# Side-chain requirements of a minibinder against an Lrp/AsnC family regulator

An exposed β-strand edge poses a chemical problem: its backbone offers hydrogen bonds to almost any partner strand, so recognition must come from the mixed polar and nonpolar surface around it. The target here, an Lrp/AsnC family transcriptional regulator from Alphaproteobacteria, presents such an edge beside a helix. All structures and effects on binding are a model's predictions, plausible but unmeasured.

Target sequence: MRAVFVQLQCQPGKTYEVADALFEREIVSELYSTSGEYDLLMKIYIDTEDDIGKFINEHVANVPGIVRSLTTLTFRAF

Starting binder, 87 residues: GIERRLTKKQAISVLKELIRRAKNPDGIEFLNAALTMAEDAPDDTIVDIILEPESMTVSFDGNQEITLPDYKEYFGGSEMLIEVISQ

The two are predicted to dock like this:
Amino acid sequence: MRAVFVQLQCQPGKTYEVADALFEREIVSELYSTSGEYDLLMKIYIDTEDDIGKFINEHVANVPGIVRSLTTLTFRAF
Amino acid sequence: GIERRLTKKQAISVLKELIRRAKNPDGIEFLNAALTMAEDAPDDTIVDIILEPESMTVSFDGNQEITLPDYKEYFGGSEMLIEVISQ
């Protein structure tokens, strides 16, 4: 398992609906509303054997109400 | 920074060449994730590869992005990336 962070910009008024949809998919480890250009910061865990791009496309990118996403990989925890 | 706008097919070709030249496993993992996103994208997707001083980003139609902070650590600087991306 490795941690991957996803920042999401949501359509106006849709942030709660997007967050609810992410929780229904049972992928969320941590989810925060944030200030700045993005509305949500999500931490997910992906199996090290799994393809990160495929996982994001199948579980995150198709959630209605997302305008933009930014995925940041991690390699090392300190 | 350097930014190149590519068709889906061009992006797949560039990403495969970057993977072929890359040596660091974590850098390769980032490029593979981007490659899978490109392969799964609709045929008319525009892919931008963006090299900034502190991050490398691959963007799909400006609304789905994947980023690697401190990318130069994984590729021994930026020269190989610039060479391939600028072809």

The binder's fourth strand pairs with target Ser69 and Thr71, while its second helix lies across target Arg2, Leu73 and the region from Asp51 to Ile56. Each candidate carries the binder mutations named in its heading and is compared with the current lead, initially the starting design.

## Leucine in place of Ile66

Binder Ile66, in the pairing strand, packs against target Thr71 and Leu73. Grafting leucine onto the current lead is predicted to loosen its grip. Leucine keeps both partners, but binder Met37 loses target Ile56. Isoleucine's β-branched shape may suit the strand and its neighbors better.

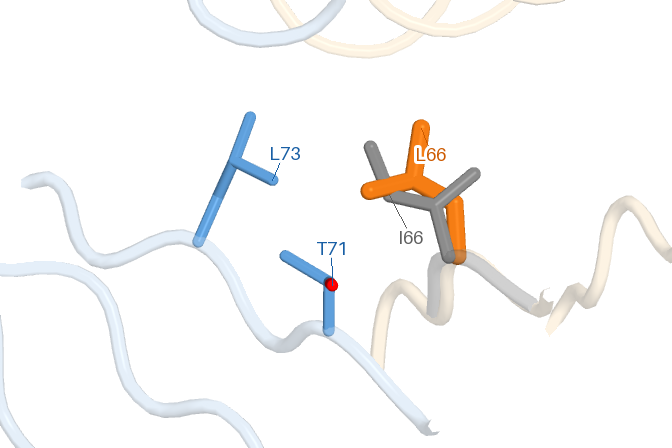
Leucine in place of Ile66 beside target Thr71 and Leu73, with the old side chain gray, the new one orange and target residues blue. Throughout, dashed lines are the polar contacts of just the one model drawn; only those that persist from model to model count as bonds in the text.

## Lysine in place of Glu65

Binder Glu65 pairs through its backbone with target Ser69 and Thr71 and rests on Leu70. Following this charge reversal, the binder is expected to bind more tightly, and it becomes the current lead.

Lysine keeps the same contacts, so the benefit has no obvious local cause. Elsewhere, binder Glu29 reaches target Ile52, and binder Asp40 and Thr67 gain hydrogen bonds to target Asn57 and the Leu73 backbone, respectively. Binder Thr36 leaves target Gly53, and binder Asn63 leaves the Arg68 side chain.

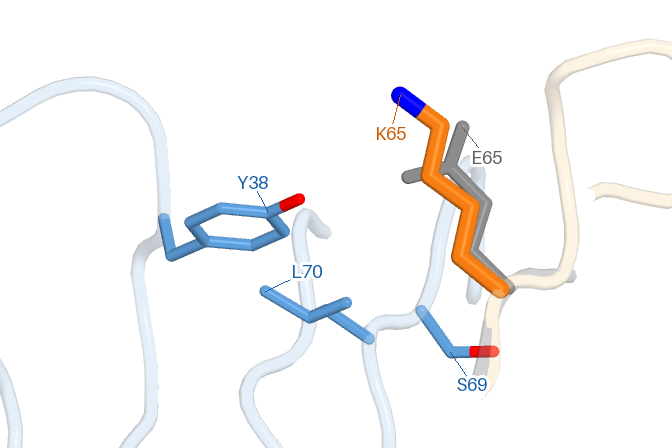
Lysine in place of Glu65, with target Tyr38, Ser69 and Leu70.

## Glutamate in place of Asp26, valine in place of Thr36 and Ile66

In the binder's helix, Asp26 forms a salt bridge with target Arg2 and touches Phe75, while Thr36 hydrogen-bonds to target Asp51 and packs on Asp51 and Lys54. Binder Ile66 contacts target Thr71 and Leu73. Predicted affinity roughly matches the current lead, which stays.

The salt bridge, the hydrogen bond and the Leu73 contact all disappear. They may be dispensable, although opposing effects could cancel.

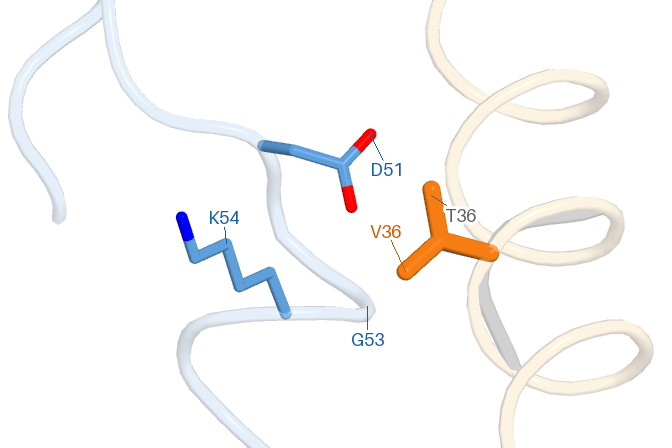
Valine in place of Thr36, with target Asp51, Gly53 and Lys54.

## Glycine in place of Asp70

Binder Asp70 sits in the loop after the pairing strand, without a steady target contact. There is reason to expect that glycine makes binding stronger, and the mutation is carried forward. Glycine makes no steady contact either, so the interface does not explain the gain. Its backbone freedom might relax the loop.

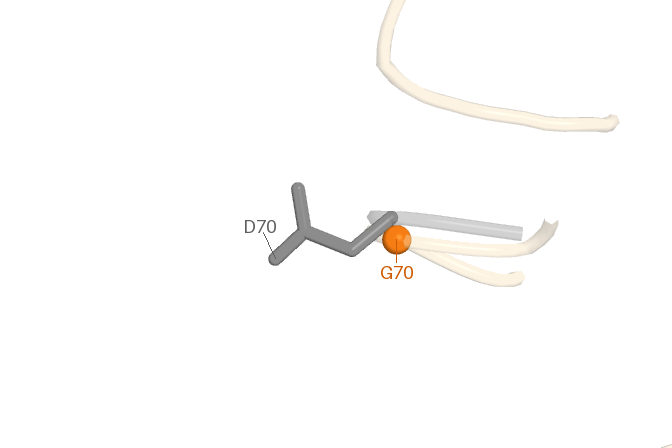
Glycine in place of Asp70, with no target residue close enough to be drawn.

## Glutamate in place of Asp26 and Pro53, leucine in place of Asn63

Binder Asp26 contacts target Arg2 and Phe75, Pro53 lies in a loop with no steady target contact, and Asn63 pairs with the backbone of target Ser69. Set against the current lead, this candidate is superior in predicted binding, and all three mutations are kept.

Leu63 retains the pairing and adds packing on target Arg68, whose hydrocarbon stem suits a nonpolar partner. Glu26 keeps only Phe75, and Glu53 remains out of contact. The new packing is a plausible contributor, but its effect is not isolated.

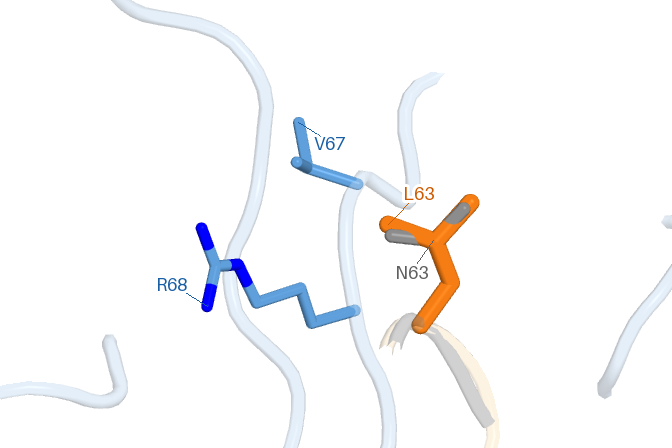
Leucine in place of Asn63, with target Val67 and Arg68.

## Glutamate in place of Asn32 and Lys65, phenylalanine in place of Leu63

Binder Asn32 grazes target Asp51, while the strand residues Leu63 and Lys65 rest on target Arg68 and Leu70, respectively. Predicted affinity is diminished relative to the current lead.

Phe63 loses the Arg68 packing, whereas both glutamates keep their predecessors' contacts. That loss and the reversal of the earlier lysine mutation are both possible causes.

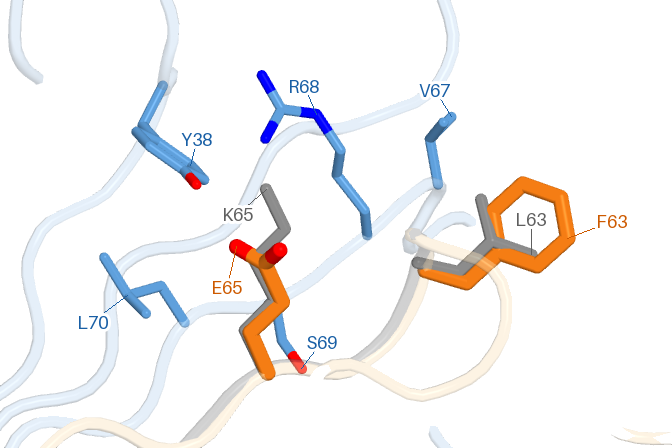
Glutamate in place of Lys65 and phenylalanine in place of Leu63, with target Tyr38 and Val67 through Leu70.

## Serine in place of Gly62, leucine in place of Lys65, isoleucine in place of Glu73

Binder Gly62, in a loop, skims target Arg68, and Lys65 lies on target Leu70. Glu73, in the binder's third helix, has no steady target contact. Grafting these mutations onto the current lead loosens its modelled grip considerably.

Ser62 gains a backbone hydrogen bond to Arg68 and Leu65 adds packing on it, while Ile73 stays out of contact. However, binder Glu29 loses packing on target Arg2, and binder Tyr74 leaves target Phe75. Gains at one end of the site may come at the expense of the other.

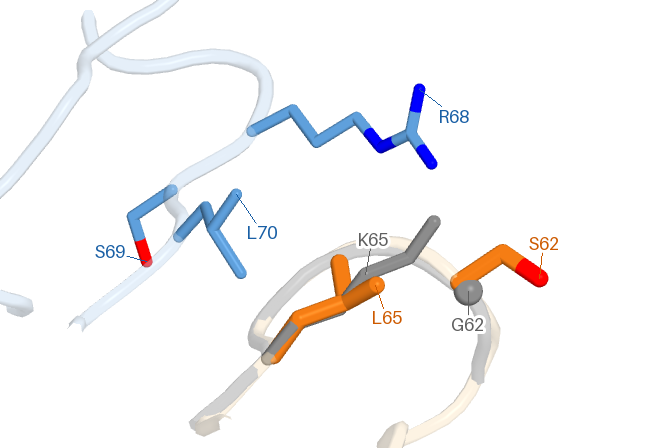
Leucine in place of Lys65 and serine in place of Gly62, with target Arg68, Ser69 and Leu70.

## Methionine in place of Ile66

Binder Ile66 spans target Thr71 and Leu73. With methionine here, the binder is predicted to bind less tightly. Met66 keeps only Thr71, and binder Met37 again loses target Ile56. Valine also gave up Leu73 without a net penalty in its combination, so β-branching may matter more than that contact.

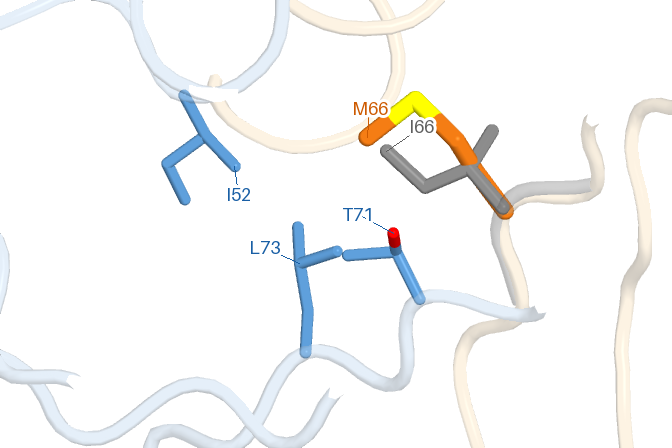
Methionine in place of Ile66, with target Ile52, Thr71 and Leu73.

## Lysine in place of Leu68

Binder Leu68, late in the pairing strand, packs against target Phe75. With lysine, computed affinity decreases sharply relative to the current lead.

Lys68 touches target Leu73 and hydrogen-bonds to the Thr74 backbone, but brings its positive charge close to target Arg2. Binder Glu26 and Glu29 lose Phe75, although binder Glu73 gains it, and binder Pro69 leaves target Thr72. Repulsion and the loss of a nonpolar partner for the ring probably both contribute.

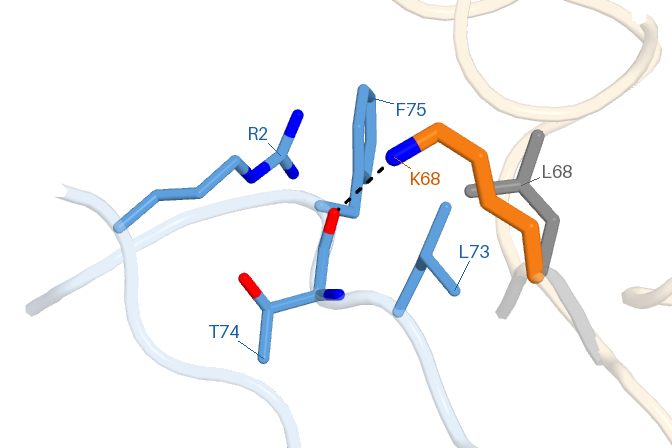
Lysine in place of Leu68, with target Arg2, Leu73, Thr74 and Phe75.

## Valine in place of Gln64, tyrosine in place of Lys65, arginine in place of Glu73

Binder Gln64 hydrogen-bonds to target Asn57, Lys65 packs on target Leu70, and Glu73 has no steady partner on the target. These mutations are expected to make binding much weaker.

Valine cannot supply the hydrogen bond and only brushes target Ala61 and Ser69. Tyr65 spreads over target Arg68 through Leu70, and Arg73 stays out of contact. Binder Glu29 and Ala33 both lose target Ile52, and Glu29 loses packing on Arg2, suggesting a displaced helix. No single mutation can be blamed.

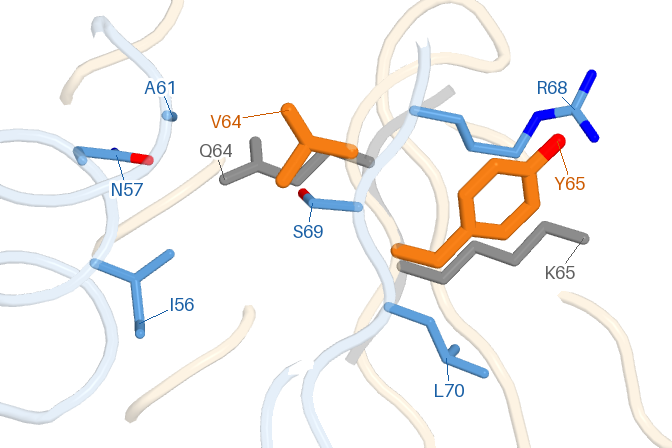
Tyrosine in place of Lys65 and valine in place of Gln64, with target Ile56, Asn57, Ala61 and Arg68 through Leu70.

## Serine in place of Gln64

Binder Gln64 reaches from the strand to Asn57 in the target's helix. Set against the current lead, the serine candidate shows inferior predicted binding. Ser64 merely grazes target Ser69, and binder Met37 loses target Ile56. Serine is polar but probably too short to bridge this gap.

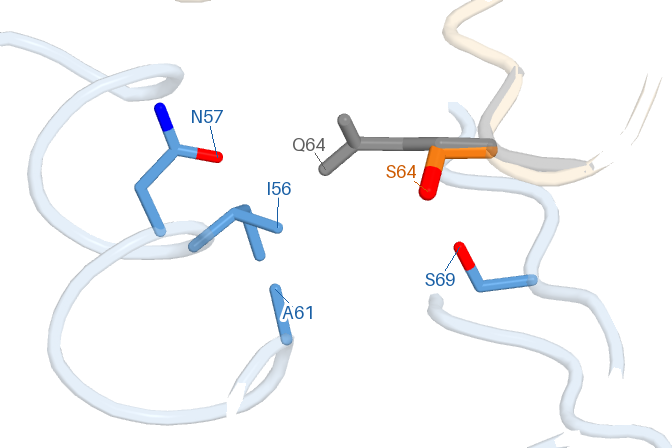
Serine in place of Gln64, with target Ile56, Asn57, Ala61 and Ser69.

## Serine in place of Thr36, aspartate in place of Leu63, asparagine in place of Gln64

Binder Thr36 contacts target Asp51 and Lys54, Leu63 covers target Arg68, and Gln64 bonds to target Asn57. Modelled affinity is greatly diminished relative to the current lead.

Ser36 keeps the Asp51 hydrogen bond but loses its packing. Asp63 still touches Arg68, and Asn64 bonds to both Asn57 and Ser69. The binder's helix loses target Ile52 and Ile56, and binder Asp40 approaches the like-charged target Glu58. Preserved hydrogen bonds apparently cannot offset these changes.

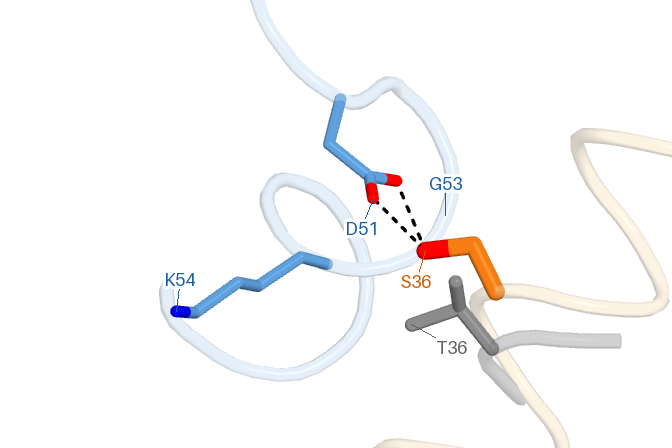
Serine in place of Thr36, with target Asp51, Gly53 and Lys54.

## Arginine in place of Glu26

Binder Glu26 rests against target Phe75. Grafting arginine onto the current lead leaves its predicted grip essentially unchanged, and the mutation is not kept. Arg26 retains Phe75 despite lying near the like-charged target Arg2, while binder Glu29 loses packing on Arg2. Touching the ring seems to matter more here than charge.

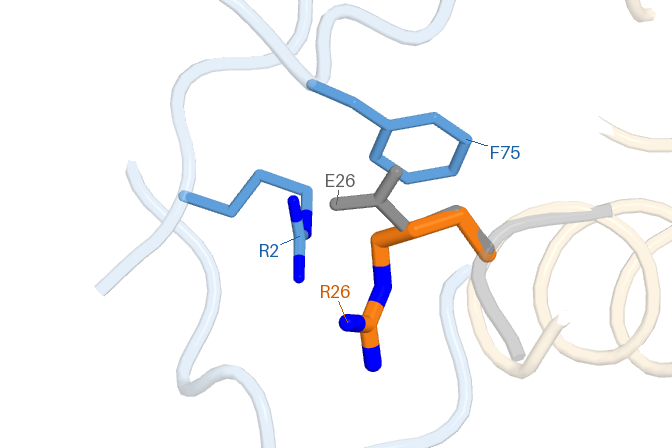
Arginine in place of Glu26, with target Arg2 and Phe75.

## Glutamate in place of Asn32

Binder Asn32, in the second helix, makes only glancing contact with target Asp51. Following this mutation, the binder is expected to bind about as tightly as the current lead, which stays. Glu32 is equally peripheral. This suggests that the decline in the earlier combination containing it came from Phe63, Glu65 or both.

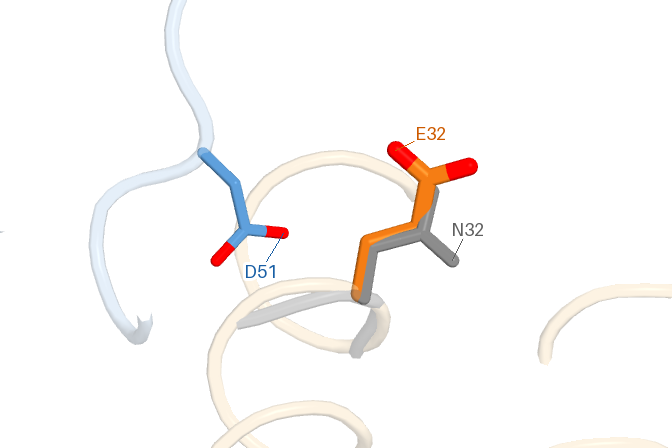
Glutamate in place of Asn32, with target Asp51.

## Asparagine in place of Glu29 and Pro69, alanine in place of Thr67

Binder Glu29 forms a salt bridge with target Arg2 and packs on Arg2, Ile52 and Phe75. Binder Thr67 pairs with target Thr71 and Leu73 and packs on Leu70 and Thr72, while Pro69 also touches Thr72. Predicted affinity falls far below the current lead.

Both asparagines barely reach their former partners, and Ala67 keeps only the Thr71 backbone bond. Binder Glu26 picks up a salt bridge to Arg2, apparently too little to offset losses in both helix and strand.

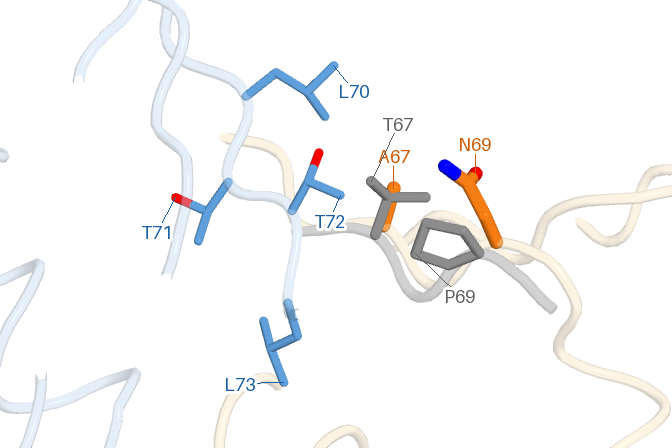
Alanine in place of Thr67 and asparagine in place of Pro69, with target Leu70 through Leu73.

## Serine in place of Phe30

Binder Phe30 packs from the helix onto target Leu73. There is reason to expect that serine makes binding far weaker. Ser30 hydrogen-bonds to target Arg2 but leaves Leu73. Binder Glu29 and Leu68 also lose target Phe75, and binder Thr67 loses target Thr72. The aromatic ring probably organizes this whole nonpolar cluster.

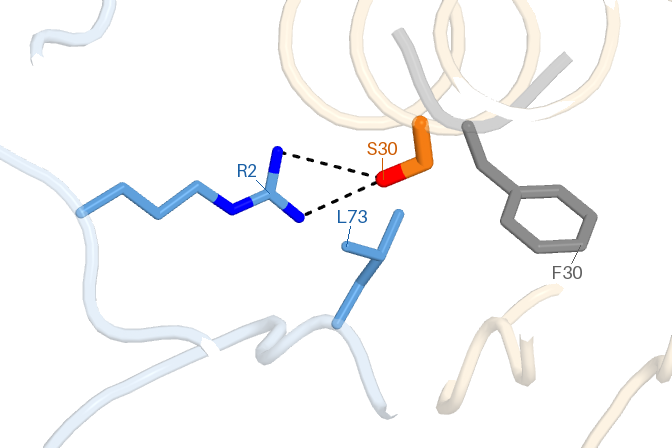
Serine in place of Phe30, with target Arg2 and Leu73.

## Isoleucine in place of Ala33

Binder Ala33, one helical turn from Glu29, packs on target Ile52. Set against the current lead, the isoleucine candidate is far inferior in computed binding. Ile33 keeps Ile52 and adds target Leu73, but binder Glu29 loses its packing on target Arg2, Ile52 and Phe75. The extra bulk probably wedges the helix away.

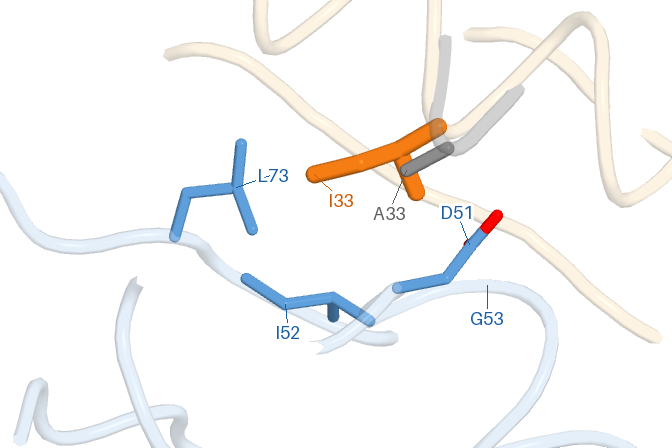
Isoleucine in place of Ala33, with target Asp51, Ile52, Gly53 and Leu73.

## The resulting design and what the site favors

The best design carries glutamate in place of Asp26 and Pro53, leucine in place of Asn63, lysine in place of Glu65 and glycine in place of Asp70. Its interface is modelled with confidence, and its predicted binding is far better than that of the starting design.

Final binder: GIERRLTKKQAISVLKELIRRAKNPEGIEFLNAALTMAEDAPDDTIVDIILEEESMTVSFDGLQKITLPGYKEYFGGSEMLIEVISQ

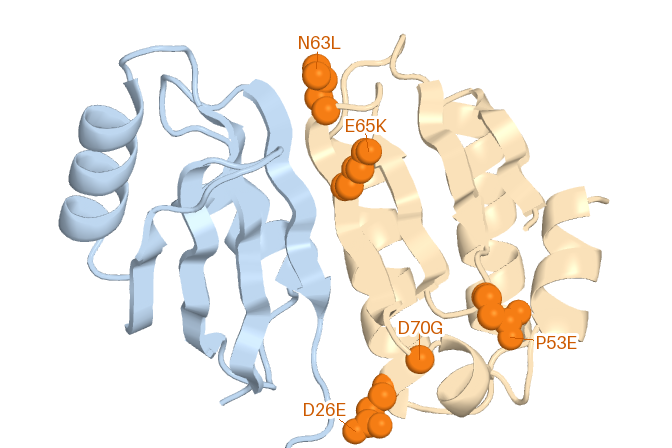
The final complex, with the target pale blue, the binder pale orange and side chains that differ from the start as orange spheres.

The predictions favor a binder strand paired with target Ser69, Thr71 and Leu73. Along it, they prefer glutamine at binder position 64 to reach target Asn57, lysine at 65 and a β-branched residue at 66, followed by a nonpolar residue at 68 against target Phe75 and glycine in the loop at 70. Leu63, Thr67 and Pro69 supply packing, though they are tested only in combinations.

On the binder's helix, they favor a large hydrophobic residue at 30 against target Leu73 and a small one at 33 against target Ile52. Glu29 beside target Arg2 and Met37 on target Ile56 also appear worth preserving, since many candidates with weaker predicted binding disturb their packing. Binder positions 26 and 32 tolerate changes in charge.

The predictions disfavor bulk at binder position 33, a small polar residue at 30, a shortened side chain at 64, leucine or methionine at 66 and positive charge at 68. They give little reward for an added contact that disrupts the packing around target Ile52, Leu73 and Phe75.